# Minibinder against a Chloroflexota HD-GYP domain-containing protein

The target is an HD-GYP domain-containing protein from a Chloroflexota bacterium.

Target sequence: MRDKETEGHTQRVTEMTVRVAAAMGIHDAEMAQVRRGALLHDIGKMGVPDSILLKREPLTEDEWIIMRRHPDFAYELLAPIAHLRPALDIPYCHHENWDGSGYPRGLKGEQIPLAARIFAVVDAWDALLSERPYRAAWSEENVREYLRAQSGQRFDPNVVEVFLRMA

Starting minibinder: DYEELRKKFFRLARKYLEIFFEIMGDDEDDEEEIEELLEVFKKLFDKRGESAYNYLKDQARDFFRSEGYSDDEIDDLIR

Folding the sequences together gives this model.
Amino acid sequence: MRDKETEGHTQRVTEMTVRVAAAMGIHDAEMAQVRRGALLHDIGKMGVPDSILLKREPLTEDEWIIMRRHPDFAYELLAPIAHLRPALDIPYCHHENWDGSGYPRGLKGEQIPLAARIFAVVDAWDALLSERPYRAAWSEENVREYLRAQSGQRFDPNVVEVFLRMA
Amino acid sequence: DYEELRKKFFRLARKYLEIFFEIMGDDEDDEEEIEELLEVFKKLFDKRGESAYNYLKDQARDFFRSEGYSDDEIDDLIR
């Protein structure tokens, strides 16, 4: 993370992810794994060198190659733990884009686990509404318009529709 | 010193995971999950050293604060 996440970001995103997932039919044991995955979504950043993770300046292309590995690092950390494998959906896939332009695998559309598709929308919502050192928080209406504009590209259109009715 | 830093890392990792699973409140035995994740954190520390500890410390502090712990409580948990 180049900018530090705002205080409470992970908890807020986890709670909203769970609410949207419930609205989209995820229940019981599957929901427990969604919650675990959301709470652990950035654990792979422990695999990124501090010189890159904490850098205040724009990353070079070589540094971005390493930073984009944090979902792979999350996979490497969690996959050996059979009990937690179902929780991998968000940590491994939360940077995949609906149109296939994301990382680490370039998954497209419904190849992306539903929980990761939900998390991506909720994460963007919280991040854009949050004040950053170099960027004022967006108004709620501007974030809604952004989510609509990115529907079908960055975000799953069905998830955007559900989220905006609940937000 | 490496061994002192290693002890600090594992103590914090265990506290972080214990609180993490307490908050999740599921029906399964959290102790087995905690031990499995600690082995993963051990491998990460063995690979990254101080960088792993610094990240864990920052992550744990943000997490504990988001869960309502006071600054004094957080300092005790991290120290």

All structures and binding changes here are computed, and none is measured in the lab.

## Around target Leu39 and Leu77

The p.Phe41Ala + p.Lys43Arg mutant should bind the target more avidly than the starting design, and it becomes the baseline. In binder helix 2, Phe41 packs against target Ile43 and Met46, whereas Ala41 has no lasting contact. Position 43 goes the other way: the lysine has no stable partner, but the arginine hydrogen bonds to the backbone of target Leu77 and rests against Leu77 and Pro80. The binder also shifts on the target. Arginine's broad guanidinium group suits an exposed backbone carbonyl, though either mutation could be behind the gain.

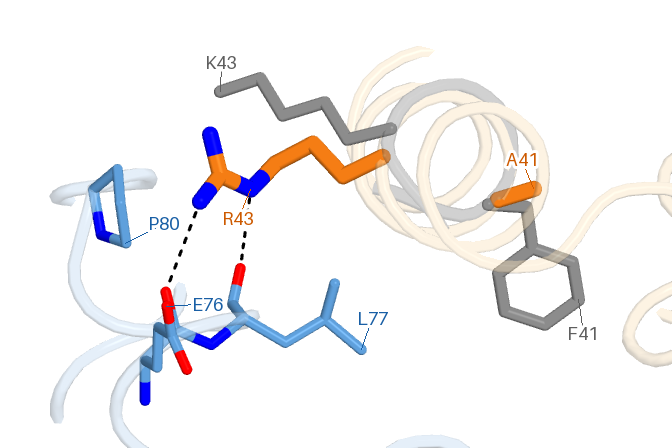
p.Phe41Ala + p.Lys43Arg near target Glu76, Leu77 and Pro80, with the old binder laid onto the new pose, old side chains in gray, new ones in orange and target residues in blue. Dashes in these pictures mark polar contacts in a single prediction; the text goes by what most predictions agree on, which may be fewer bonds.

If p.Tyr16Ser + p.Glu67Arg were made, binding would probably be compromised, so the baseline stays. Tyr16, in binder helix 1, lies against target Leu39, and the much shorter serine loses that contact. In helix 3, Glu67 has no steady partner in the baseline, and Arg67 only grazes target Gln11. Uncovering the leucine is a plausible cost, but the two mutations are not tested separately.

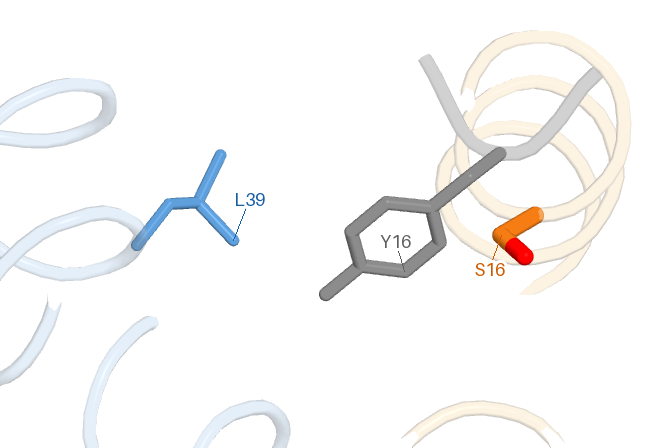
p.Tyr16Ser beside target Leu39.

The model suggests that p.Arg43Gln leaves affinity lower than before, and the mutation is dropped. The glutamine mutant has no reliable placement on the target, so its contacts cannot be read. Glutamine can donate hydrogen bonds, but it is shorter and uncharged, and it may be unable to reproduce arginine's hold on target Leu77 and Pro80.

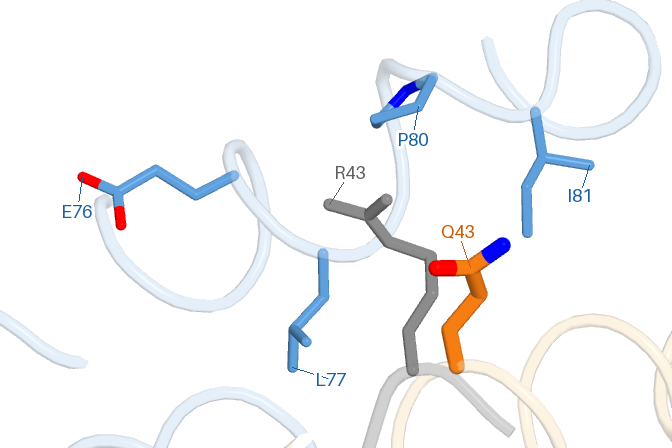
p.Arg43Gln with target Glu76, Leu77, Pro80 and Ile81.

The prediction for the p.Val40Ser variant is that it binds better, making it the new baseline. Val40, in binder helix 2, packs against target Leu78. Ser40 instead sits against target Leu77 and hydrogen bonds to its backbone, so a small hydroxyl appears to suit this spot.

The pose moves again. Binder Phe9 picks up target Met46, and binder Phe20 picks up target Arg36 and Leu40. Meanwhile, binder Met24 leaves target Thr14 and Glu15, and binder Glu33 loses its salt bridge to target Arg36. The benefit may owe as much to this reseating as to the new bond.

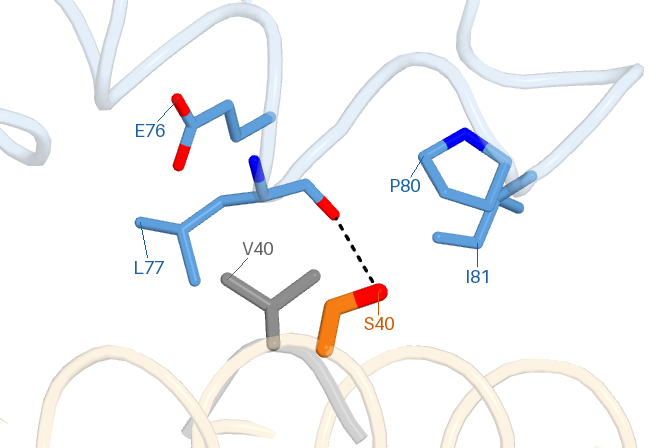
p.Val40Ser with target Glu76, Leu77, Pro80 and Ile81, the old binder laid onto the new pose.

## The patch at target Met46 and Phe73

The p.Leu44Arg mutant should bind far less avidly than the baseline and is discarded. Leu44, in binder helix 2, packs against target Phe73 and Leu77, while the arginine mutant finds no convincing pose. The likely problem is a long, charged side chain pressed against two hydrophobic ones, where it would shed water with little compensation.

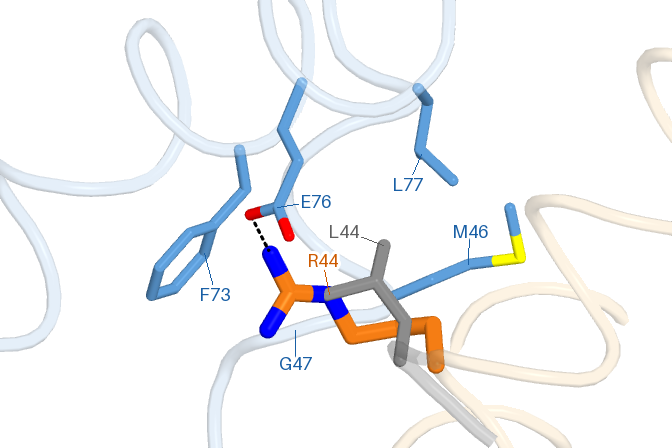
p.Leu44Arg with target Met46, Gly47, Phe73, Glu76 and Leu77.

With p.Ala52Ile, binding would probably be severely compromised, and the baseline keeps its alanine. Ala52, in binder helix 3, touches target Met46. With isoleucine there, the complex cannot be placed with confidence. Both side chains are nonpolar, which points to size and shape: a methyl group seems to fit where a bulky, β-branched residue does not.

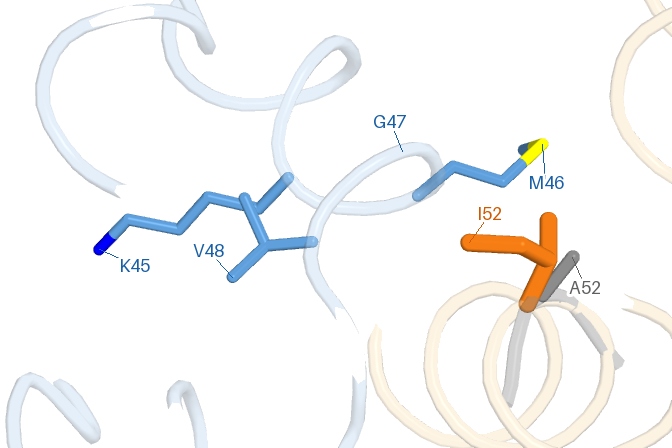
p.Ala52Ile with target Lys45, Met46, Gly47 and Val48, the mutant laid onto the baseline pose.

## Target Arg2 and the Pro80 loop

The model suggests that p.Asp58Glu raises affinity, and it joins the baseline. Asp58, in binder helix 3, has no consistent contact, whereas Glu58 just reaches target Arg2. Elsewhere, binder Leu56 comes off target Met46. The extra methylene may bring the negative charge nearer the arginine, although so light a contact is only a partial explanation.

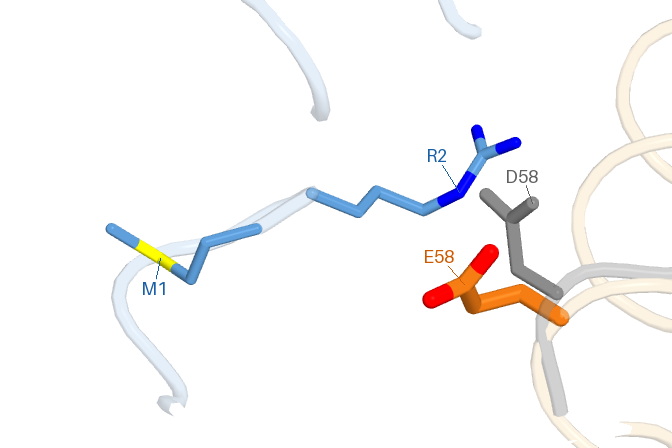
p.Asp58Glu beside target Met1 and Arg2.

For the p.Leu37Ser + p.Lys47Leu variant, the forecast is better binding, and both helix 2 mutations are carried forward. Leu37 packs against target Ile81 and Leu84. Ser37 keeps the Ile81 contact and hydrogen bonds to the backbone of target Leu77, a bond that binder Ser40 gives up. Lys47 only brushes target Phe73, and Leu47 has no steady contact.

Nearby, binder Phe21 gains target Ile81, while binder Glu33 moves off target His83 to lie against Pro80 and bond to the Ala82 backbone. A smaller residue at 37 may let the target loop settle differently against the binder, but neither mutation can be credited alone.

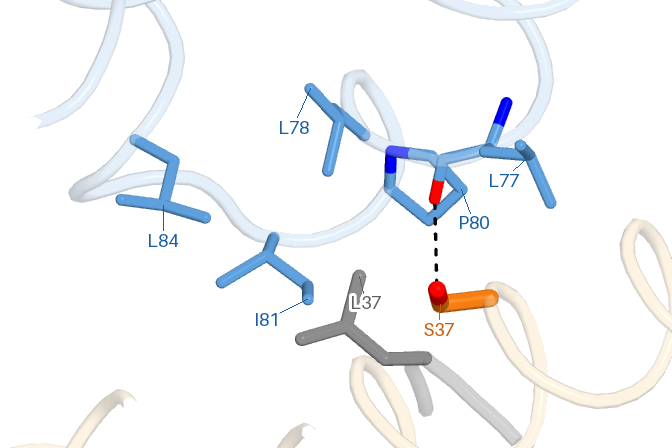
p.Leu37Ser with target Leu77, Leu78, Pro80, Ile81 and Leu84.

The p.Glu36Met mutant should bind about as well as the baseline, and it is not adopted. Glutamate and methionine both rest against target Pro80 from this helix 2 position. The contact probably relies on the aliphatic stretch they share rather than on charge.

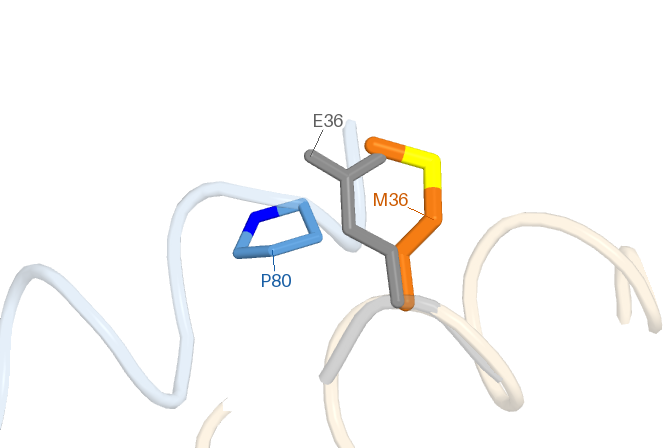
p.Glu36Met beside target Pro80.

## The two ends of binder helix 2

If p.Arg48Val were made, binding would probably be essentially untouched, so Arg48 remains. The arginine packs against target Gly47 and Pro49 and hydrogen bonds to the Gly47 backbone. Valine keeps the packing without the bond, suggesting that neither the bond nor the positive charge is essential.

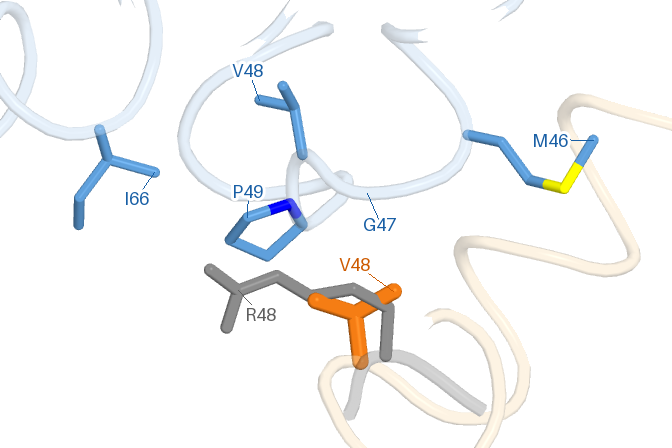
p.Arg48Val with target Met46, Gly47, Val48, Pro49 and Ile66.

The model suggests that p.Glu33His leaves affinity much lower than before, and it is rejected. Binder Glu33 lies along target Pro80, Ile81 and Ala82 and hydrogen bonds to the Ala82 backbone. His33 touches only target His83.

The disturbance spreads: binder Phe21 loses target Ile81, binder Glu36 loses target Pro80, and binder Ser37 loses its bond to target Leu77. Binder Ser40 regains that bond and touches target Ile81, and binder Leu44 reaches target Met46, apparently without making up the deficit. A carboxylate is a good acceptor for a backbone NH, and the shorter, stiffer histidine seems unable to anchor the loop in the same way.

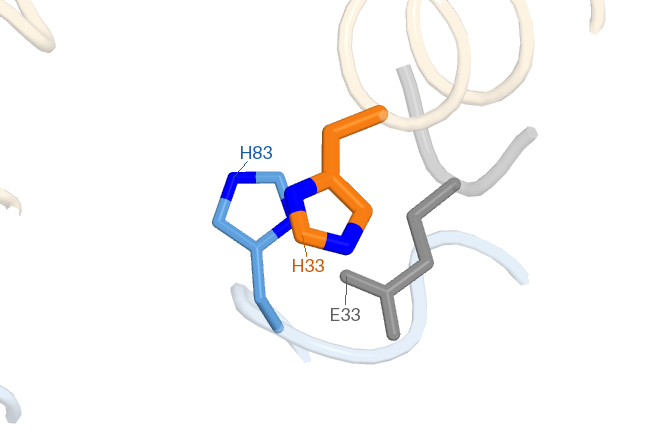
p.Glu33His beside target His83, the old binder laid onto the new pose.

As modelled, the p.Glu33Gln + p.Ser40Thr variant binds worse, leaving the baseline unchanged. Gln33 retains the bond to the target Ala82 backbone and the packing against Pro80 and Ile81, but no longer packs against Ala82. In the baseline, binder Ser40 bonds to the backbone of target Glu76 and touches Leu77. Thr40 touches both residues but makes no such bond. A neutral amide may be a weaker acceptor at 33, or the added methyl may misalign the hydroxyl at 40, and this mutant cannot distinguish the two.

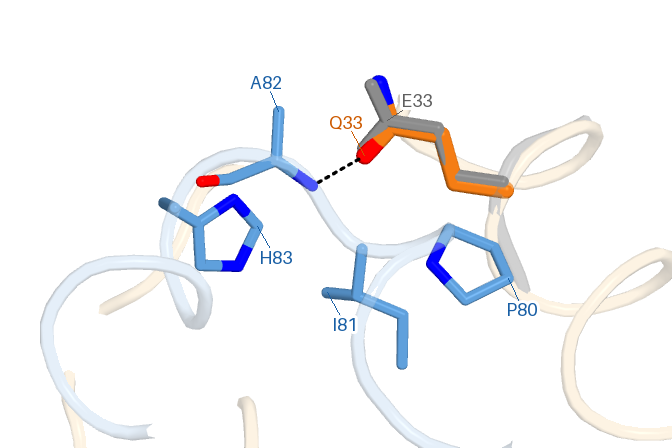
p.Glu33Gln with target Pro80, Ile81, Ala82 and His83.

## Along target Asp42 to Pro49

The p.Leu44Ile mutant should bind much as the baseline does, and the leucine is retained. Both residues pack against target Phe73 and Leu77. Isoleucine trades target Gly47 for Met46, and binder Leu47 now touches target Phe73. Set beside the arginine mutant, this suggests that position 44 needs a medium-sized hydrophobic residue, with some freedom in its branching.

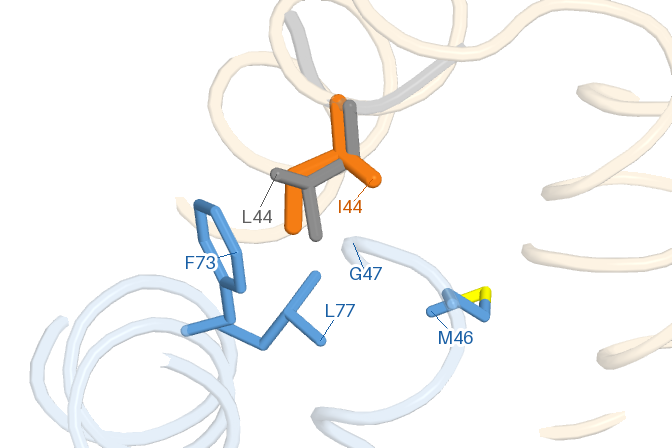
p.Leu44Ile with target Met46, Gly47, Phe73 and Leu77.

With p.Tyr55Phe, binding would probably be little changed, and the baseline stands. Tyr55, in binder helix 3, packs against target Asp42, Ile43, Lys45, Met46 and Leu53 and hydrogen bonds to the Asp42 backbone. Phenylalanine loses Asp42 but keeps the rest. Binder Ile34 gains target Ile81, and binder Leu44 gains target Met46 as binder Ala52 loses it. The ring appears to matter more than its hydroxyl.

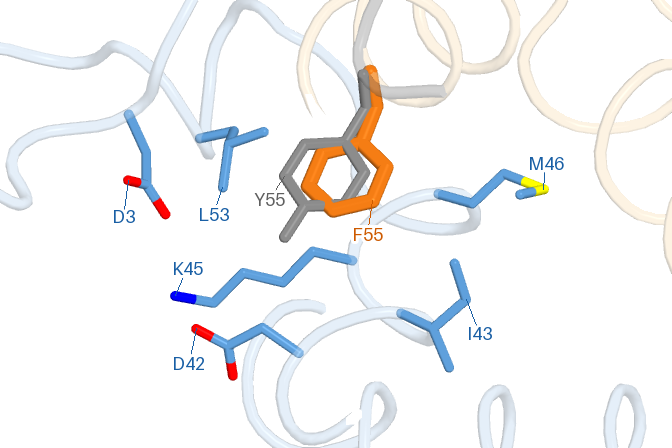
p.Tyr55Phe with target Asp3, Asp42, Ile43, Lys45, Met46 and Leu53.

The model suggests that p.Arg48Leu leaves affinity far lower, so it is not kept. Where arginine lies against target Gly47 and Pro49, the leucine mutant yields no dependable pose. Lost charge or hydrogen bonding is an unlikely cause, since valine lacks both and is tolerated. Leucine's shape may fit poorly, but the contacts do not explain the difference.

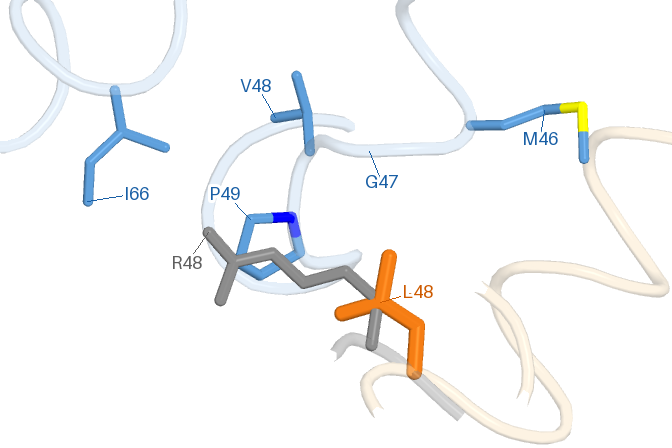
p.Arg48Leu with target Met46, Gly47, Val48, Pro49 and Ile66.

## What the target favors

The best design carries p.Leu37Ser + p.Val40Ser + p.Phe41Ala + p.Lys43Arg + p.Lys47Leu + p.Asp58Glu. It has a confidently modelled interface and is predicted to bind far better than the starting design.

Final sequence: DYEELRKKFFRLARKYLEIFFEIMGDDEDDEEEIEESLESAKRLFDLRGESAYNYLKEQARDFFRSEGYSDDEIDDLIR

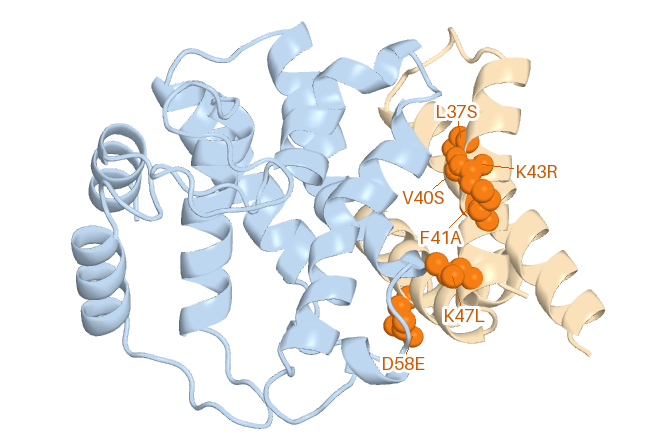
The final complex, with the target in pale blue, the binder in pale orange and side chains that differ from the start as orange spheres.

The predictions favor a hydrophobic center, with leucine or isoleucine at binder position 44 against target Phe73 and Leu77, alanine at 52 against target Met46, and an aromatic ring at 55. Binder Phe9, Leu17, Phe20, Phe21 and Met24, none of them varied, extend the packing to target Leu39, Leu40, Ile81 and Leu84 as well as Met46.

Along target Glu76 to Ala82, the predictions favor side chains that bond to the backbone: glutamate at binder position 33, serine at 40 and, on the evidence of a double mutant, serine at 37. Binder Glu58 and Asp62 form salt bridges with target Arg2 in the final model, as binder Asp26 does with target Arg36. Arginine is preferred to glutamine at binder position 43, although it has no steady contact in the final pose. Position 36 accepts glutamate or methionine, and 48 accepts arginine or valine.

The predictions argue most strongly against arginine at binder position 44, isoleucine at 52, histidine at 33 and leucine at 48.